Biochemist: A phenylalanine in one of the target's loops sits where the nanobody's CDR1 and CDR2 meet. The target is a bacterial 3-hydroxyacyl-[acyl-carrier-protein] dehydratase: MINQEKVEEAFKRLPHRYPFVLVDGVIDYNFEQGWIKAFKNVSRNEPFFQGHFPDNPIMPGVLIVEGMTQTAAILHYLNEDSKGDQVFFAGMDKVRFKSIVRPGDRIIFEVKKVNKIRSIIFAETKAIVDKKIAAKATLLINVSKES

The starting nanobody, numbered sequentially rather than by an antibody scheme, is: QVQLVESGGGLVQAGGSLRLSCAVSGRTLFILIMGWFRQAPGKEREFVAGILLFGGFTYVADSAKGRFTISRDNAKNSVYLQMDSLKPEDTALYYCAASLAGAMGRPDDAKFYAYWGQGTQVTVSS

Here is the predicted structure of the unmutated complex.
């Protein structure tokens, strides 16, 4: 059972606000092992369906990636030792969009830290709908102290 | 990787209107938010307006509310700032800016934007 107070504190650390918060909650995490599972419920009433596309609502792939990056930031902020850290996404590699996300879907965001080279953390990320991968990417993450 | 080119600035009398354009080119796939900032001589760069490229939600600074409108034309890959009821205090160099997926910040904060244009001058005479 996860500590919901720590989860809410991590969300407060995100600078993102309405209507650009793309993670609805955290299912589970383990900071020492470097992974998190989070989710977003995709409502038919999401503003990003306007014009995307007429009579064929499809969640933009770049917003799925944004949800994965917000999830990665949340994982970092769940560590109490992260006080004063500034998270910067230095890049993305191997971005793949494997299936369409539509109104009514529940996205599970999975992030796992897999390597660190100097100051850059590499994290494998997936967005999963109905147990199938909808999108995946490798995130390159830099963390520094606020000045 | 991303290039932003502003146009549409010029000299206008108080009460007049101008429409600024920002042409976006290069690797635009991950751009999520576009913004307009301005900088008068001797002052800090300040936020004017921003737009989410998906859904069309806009952010407008208090000093511009009711007078300025930000919009987007997907067909021309351009973002516009319609400026009405211009005042001498609107005189500034106006910059277009772009933020990418993964950016950490708020749309009214200049640090949130990774790419910037060179600016277009707006001068409002009384």
């Amino acid at each position: 059972m996860i500590n919901q107070e720590k989860v809410e504190e991590a969300f407060k650390r995100l600078p993102h606000r309405y209507p650009f918060v793309l993670v609805d909650g955290v299912i589970d995490y383990n900071f020492e092992q470097g992974w998190i599972k989070a989710f977003k419920n995709v409502s038919r009433n999401e503003p990003f369906f306007q014009g995307h596309f007429p009579d064929n609502p499809i969640m933009p792939g770049v917003l799925i990636v944004e949800g994965m990056t917000q999830t990665a930031a949340i994982l970092h902020y769940l560590n109490e030792d992260s006080k004063g850290d500034q998270v910067f996404f230095a890049g993305m590699d191997k971005v793949r969009f494997k299936s369409i996300v539509r109104p009514g879907d529940r996205i599970i965001f999975e992030v796992k830290k897999v390597n660190k080279i100097r100051s850059i953390i590499f994290a494998e990320t997936k967005a999963i709908v109905d147990k199938k991968i909808a999108a995946k990417a490798t995130l390159l993450i830099n963390v520094s102290k606020e000045s | 990787q991303v290039q932003l080119v502003e146009s549409g600035g010029g000299l206008v009398q108080a009460g007049g209107s101008l429409r600024l354009s920002c042409a976006v080119s290069g690797r635009t796939l991950f751009i999520l938010i576009m913004g307009w900032f301005r900088q008068a001589p001797g002052k800090e760069r300040e936020f004017v307006a921003g737009i989410l490229l998906f859904g069309g939600f806009t952010y407008v600074a208090d000093s511009a509310k009711g007078r300025f409108t930000i919009s987007r034309d997907n067909a021309k890959n351009s973002v516009y700032l319609q400026m009405d009821s211009l005042k001498p205090e609107d005189t500034a160099l106006y910059y277009c800016a772009a933020s990418l997926a993964g950016a950490m910040g708020r749309p009214d904060d200049a640090k949130f934007y990774a790419y910037w244009g060179q600016g277009t001058q707006v001068t409002v005479s009384s």

Structural biologist: That residue is the target's Phe20. All structures and outcomes here come from computation, not from experimental measurement.

Biochemist: What does F30I do in the nanobody's CDR1?

Structural biologist: It is predicted to be strongly deleterious. Phe30 rests against the target's Val62, Val65 and Val95, whereas isoleucine only grazes Val62. The shorter side chain probably cannot reach across this hydrophobic patch. The start remains the working design.

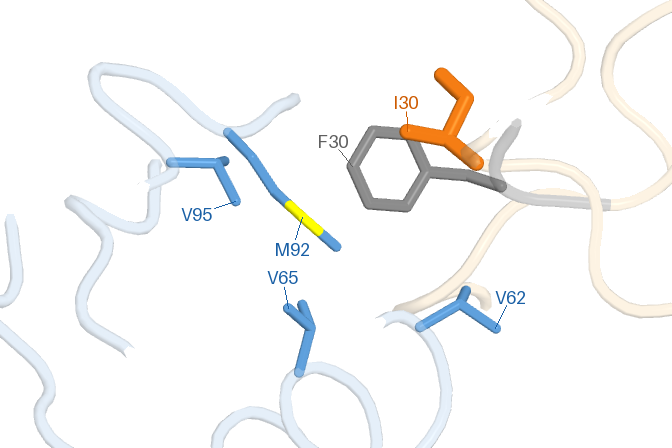
F30I beside the target's Val62, Val65, Met92 and Val95, with the old side chain gray, the new one orange and target residues blue. The close-ups each come from a single predicted structure, whose polar contacts are dashed; some don't hold up in repeat predictions, and the text doesn't count them.

Biochemist: And L32I+F57S?

Structural biologist: The pair is predicted to be highly deleterious and is dropped. In CDR1, Leu32 touches the target's Phe20, Val62, Leu63 and Glu66, but isoleucine misses Leu63 and Glu66. In CDR2, serine meets the target's Pro19, as Phe57 does. Branching nearer the backbone may fit poorly at 32, though either substitution could be responsible.

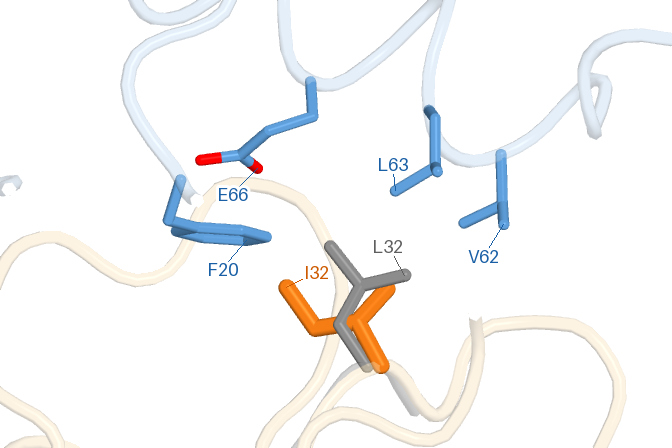
L32I with the target's Phe20, Val62, Leu63 and Glu66.

Biochemist: What about L52S in CDR2?

Structural biologist: A large deleterious effect is predicted, so leucine stays. It lies against the target's Pro19 and Phe20, and with serine no reliable binding arrangement emerges. A small polar group presumably leaves those nonpolar rings poorly covered.

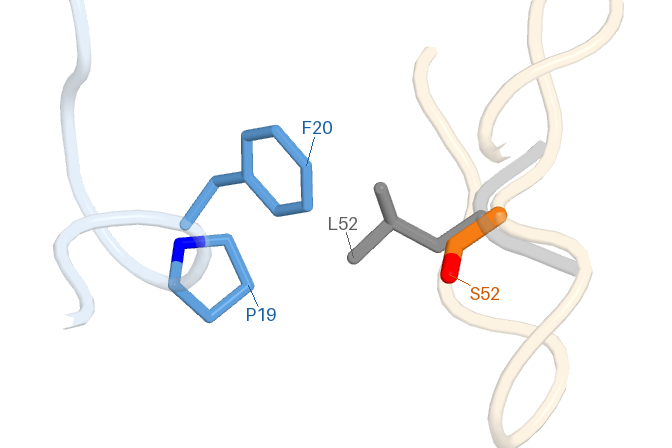
L52S laid onto the earlier design's pose, with the target's Pro19 and Phe20.

Biochemist: How does I33H fare in CDR1?

Structural biologist: It is predicted to be beneficial and joins the working design. Histidine contacts the target's Phe20, just as isoleucine does, while the nanobody's Leu52 loses touch with the target's Pro19. A compact ring may suit Phe20, but the contacts alone do not explain the gain.

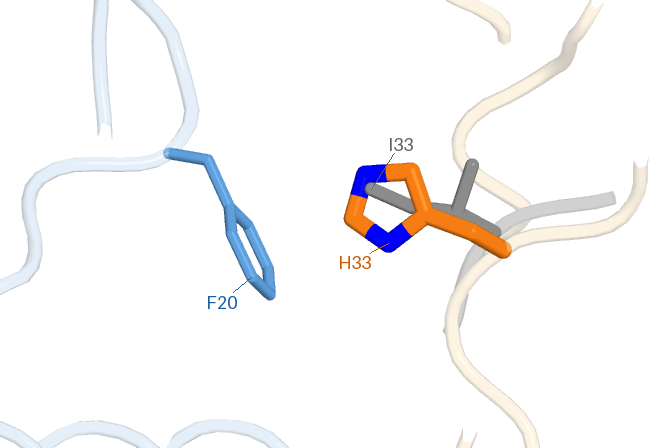
I33H with the target's Phe20.

Biochemist: What happens with F30I+F54M?

Structural biologist: The prediction is strongly deleterious, and neither is kept. Phe30 now also reaches the target's Met92, and CDR2's Phe54 nestles among the target's Phe48, His52, Pro60, Val62 and Leu63. With both rings gone, the complex cannot be modelled confidently. F30I is already costly alone, so methionine's share is unknown.

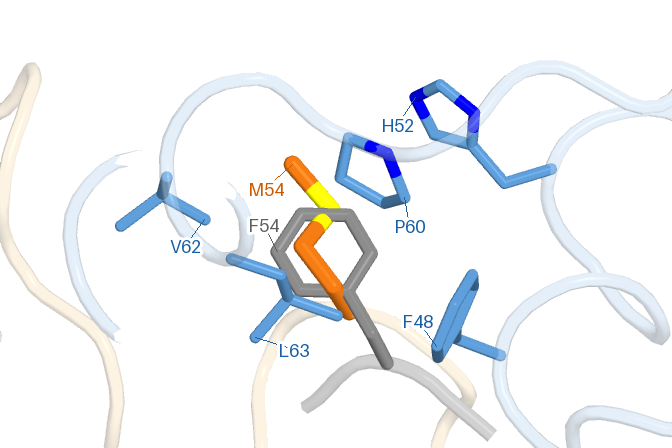
F54M with the target's Phe48, His52, Pro60, Val62 and Leu63.

Biochemist: And L29F+F30W, both in CDR1?

Structural biologist: Together they are predicted to be beneficial, and both enter the working design alongside His33. Leu29 only brushes the target's Val62, whereas phenylalanine sits against Val62 and Phe97. Tryptophan retains Phe30's partners on the target: Val62, Val65, Met92 and Val95. Larger rings plausibly cover this hydrophobic surface better, but the credit cannot be divided.

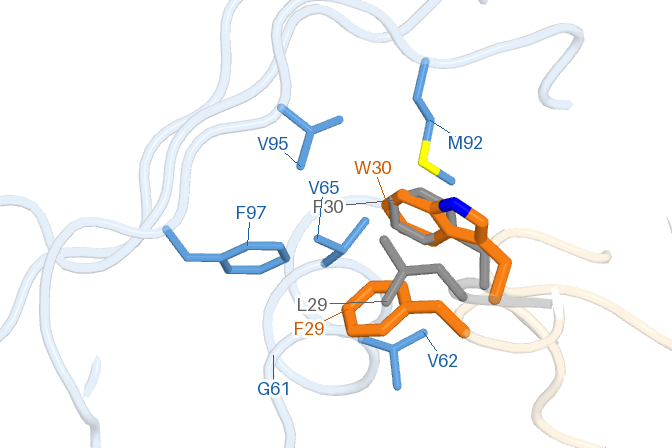
L29F+F30W with the target's Gly61, Val62, Val65, Met92, Val95 and Phe97.

Biochemist: What comes of H33K+F57Y?

Structural biologist: This trial is predicted to be severely deleterious and is discarded. Lysine gives up His33's contact with the target's Phe20, while tyrosine keeps Phe57's current partners, the target's Tyr18 and Pro19. CDR3 changes too: Ala103 loses its backbone hydrogen bond to the target's His16, and Met104 leaves the target's Tyr77 and Phe89. New contacts, including Met104 with the target's Thr69, evidently do not compensate. The charged lysine is a suspect, though its effect is not isolated.

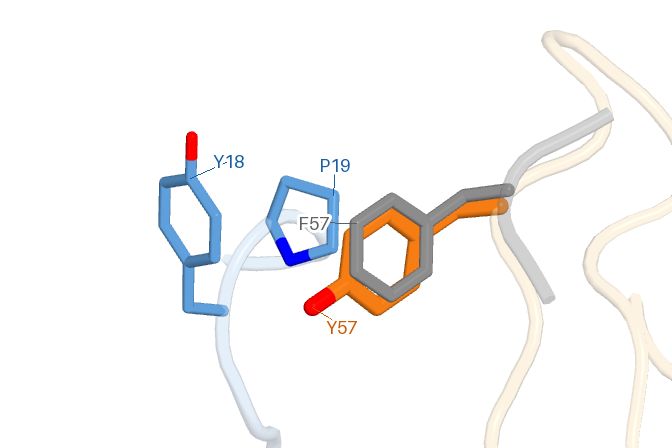
F57Y with the target's Tyr18 and Pro19.

Biochemist: How about L52Y?

Structural biologist: It is predicted to be deleterious, so leucine remains. Tyrosine keeps the target's Phe20 and adds Pro19, and the nanobody's Phe29 and Phe57 pick up the target's Gly61 and Pro47, respectively. However, the nanobody's Phe54 loses the target's His52. The bulkier ring may nudge its neighbors out of place, so extra contacts need not mean a better fit.

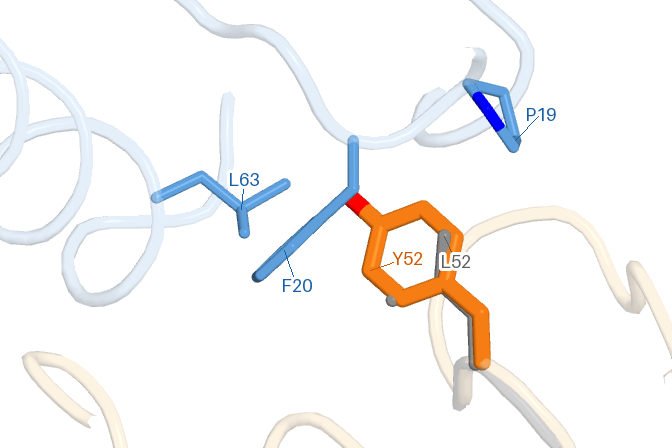
L52Y with the target's Pro19, Phe20 and Leu63.

Biochemist: In CDR3, what does M104S+G105Y do?

Structural biologist: The predicted effect is strongly deleterious, and the pair is set aside. Met104 reaches among the target's Pro15, His16, Ala73, Tyr77, Val87 and Phe89, while Gly105 skims Pro15. The variant has no dependable placement on the target. Serine might leave the pocket empty, tyrosine might crowd the loop, or both.

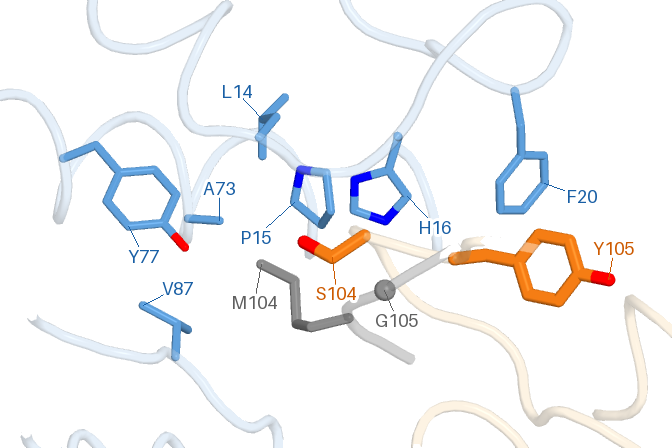
M104S+G105Y laid onto the earlier design's pose, with the target's Leu14, Pro15, His16, Phe20, Ala73, Tyr77 and Val87.

Biochemist: And F29I+R106Y?

Structural biologist: That combination is predicted to be highly deleterious and is not adopted. Phe29 contacts the target's Val62 and Phe97, and CDR3's Arg106 lies against the target's Arg17. Tyrosine removes that pairing of positive charges, yet the variant's position on the target becomes uncertain. Losing the ring at 29 may matter, but the two effects cannot be separated.

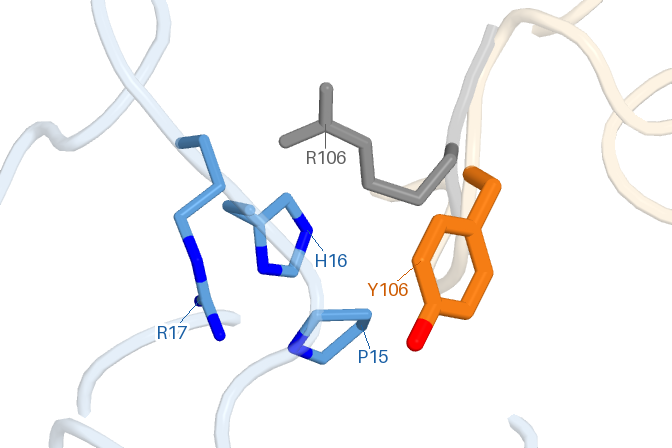
R106Y laid onto the earlier design's pose, with the target's Pro15, His16 and Arg17.

Biochemist: What about F57L?

Structural biologist: Leucine is predicted to be deleterious there, so Phe57 stays. The phenylalanine spans the target's Tyr18 and Pro19, while leucine reaches only Pro19. A broad, flat ring probably covers this stretch of loop better.

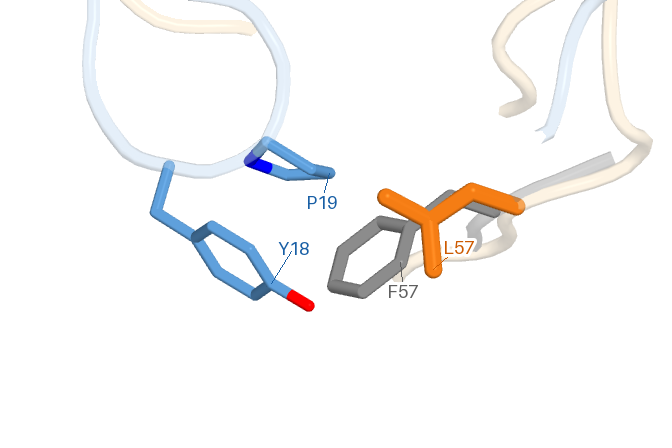
F57L with the target's Tyr18 and Pro19.

Biochemist: How does F54V+M104L turn out?

Structural biologist: It is predicted to be strongly deleterious, leaving the working design unchanged. Valine keeps the target's Phe48, Pro60 and Leu63 but loses His52 and Val62. Leucine keeps the target's His16, Ala73 and Val87 but loses Pro15, Tyr77 and Phe89. Both replacements are hydrophobic, which suggests that reach and shape also matter, although their separate costs are unknown.

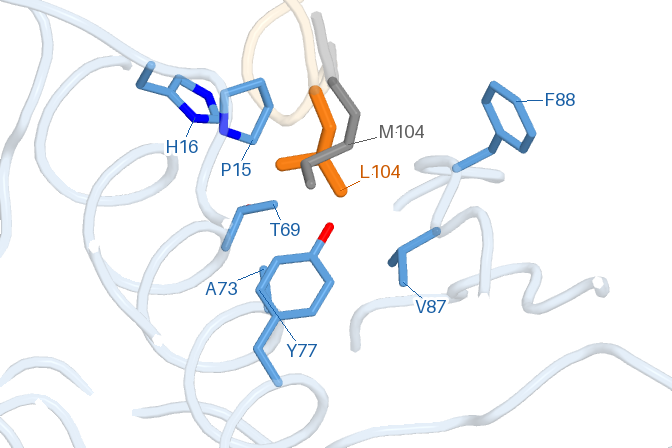
M104L with the target's Pro15, His16, Thr69, Ala73, Tyr77, Val87 and Phe88.

Biochemist: And L32E+L52F?

Structural biologist: A severely deleterious result is predicted, so both leucines stay. They normally share the target's Phe20, and without them no trustworthy complex is modelled. Glutamate would put a negative charge beside the target's Val62, Leu63 and already acidic Glu66. Phenylalanine adds bulk at 52, as tyrosine does. Either could contribute.

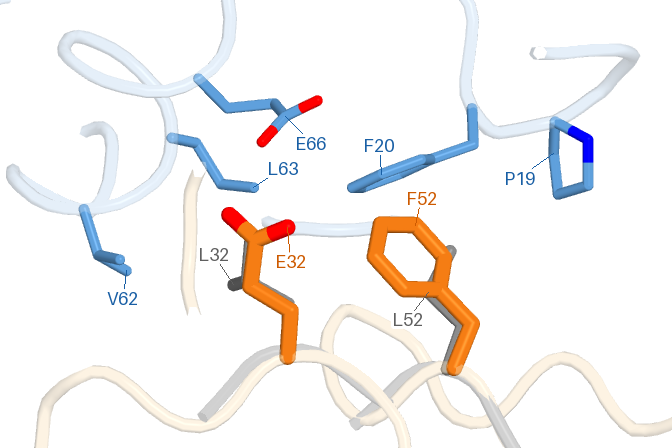
L32E+L52F laid onto the earlier design's pose, with the target's Pro19, Phe20, Val62, Leu63 and Glu66.

Biochemist: What does H33Y do?

Structural biologist: It is predicted to be strongly deleterious, and histidine is retained. His33 rests on the target's Phe20, but tyrosine makes no consistent contact with the target. Since isoleucine and histidine both touch Phe20, while the longer lysine and tyrosine do not, this position may need a compact side chain.

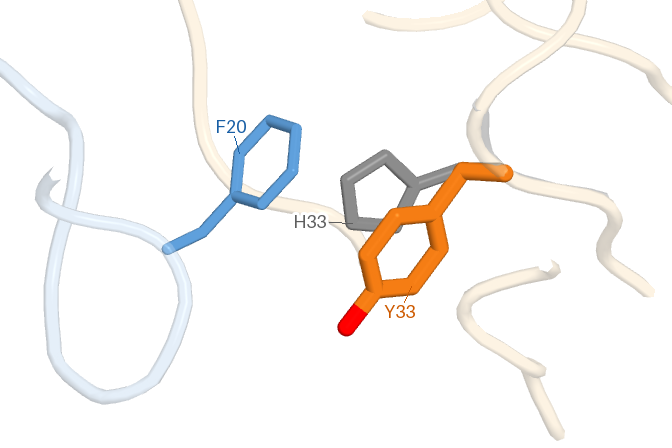
H33Y with the target's Phe20.

Biochemist: What about L52I+R106L?

Structural biologist: The pair is predicted to be highly deleterious and is left out. Isoleucine keeps the target's Phe20 and adds Pro19. Leucine at 106 only grazes the target's Pro15 and Arg17, where arginine lies firmly against Arg17. That packing may be worth more than relief from charge repulsion, but isoleucine's different branching could also be the cause.

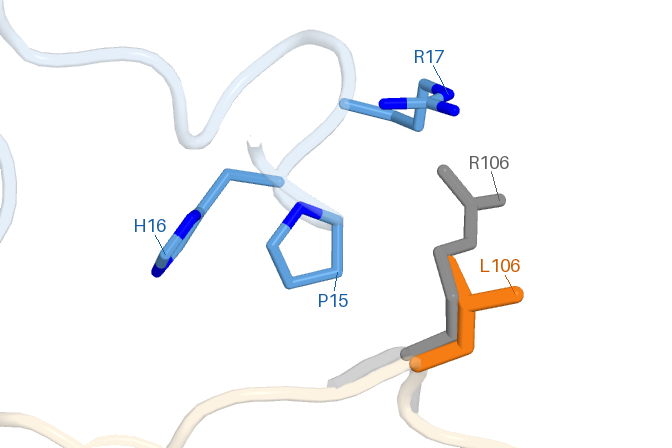
R106L with the target's Pro15, His16 and Arg17.

Biochemist: And G105E?

Structural biologist: Glutamate is predicted to be strongly deleterious, so glycine stays. Gly105 lightly touches the target's Pro15, and the variant cannot be positioned with confidence. There may be little room for a side chain, or CDR3 may need glycine's backbone freedom. Both ideas also fit the trial with tyrosine here.

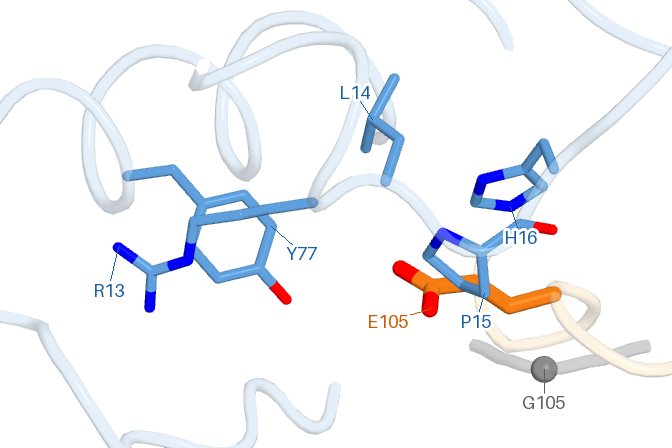
G105E laid onto the earlier design's pose, with the target's Arg13, Leu14, Pro15, His16 and Tyr77.

Biochemist: Which design comes out best?

Structural biologist: The one carrying L29F+F30W+I33H. It is predicted to be far better than the start, with a confidently modelled interface. Its sequence is: QVQLVESGGGLVQAGGSLRLSCAVSGRTFWILHMGWFRQAPGKEREFVAGILLFGGFTYVADSAKGRFTISRDNAKNSVYLQMDSLKPEDTALYYCAASLAGAMGRPDDAKFYAYWGQGTQVTVSS

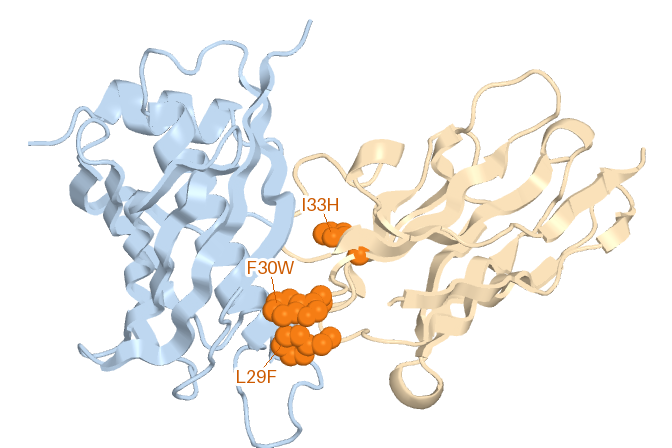
The whole final complex, with the target pale blue, the nanobody pale orange and side chains that differ from the start as orange spheres.

Biochemist: So what does this target want from a binder?

Structural biologist: The predictions favor closely fitted, mostly hydrophobic side chains. In CDR1, that means large rings at 29 and 30, over the target's Val62, Val65, Met92, Val95 and Phe97. Around the target's Phe20, they favor leucines at 32 and 52 and histidine at 33. In CDR2, Phe54 occupies the pocket by the target's Phe48 and Pro60, and Phe57 covers the target's Tyr18 and Pro19.

In CDR3, they favor a long, flexible methionine at 104 followed by glycine, with backbone hydrogen bonds from Gly102 and Ala103 to the target's Glu66 and His16, respectively. Arg106 stays despite the nearby positive charge. The evidence for 29, 32, 54, 104 and 106, and for tryptophan at 30, comes only from paired substitutions.

The predictions argue against shrinking the aromatic residues, putting serine or tyrosine at 52, lengthening the side chain at 33, or introducing charge at 32, 33 or 105.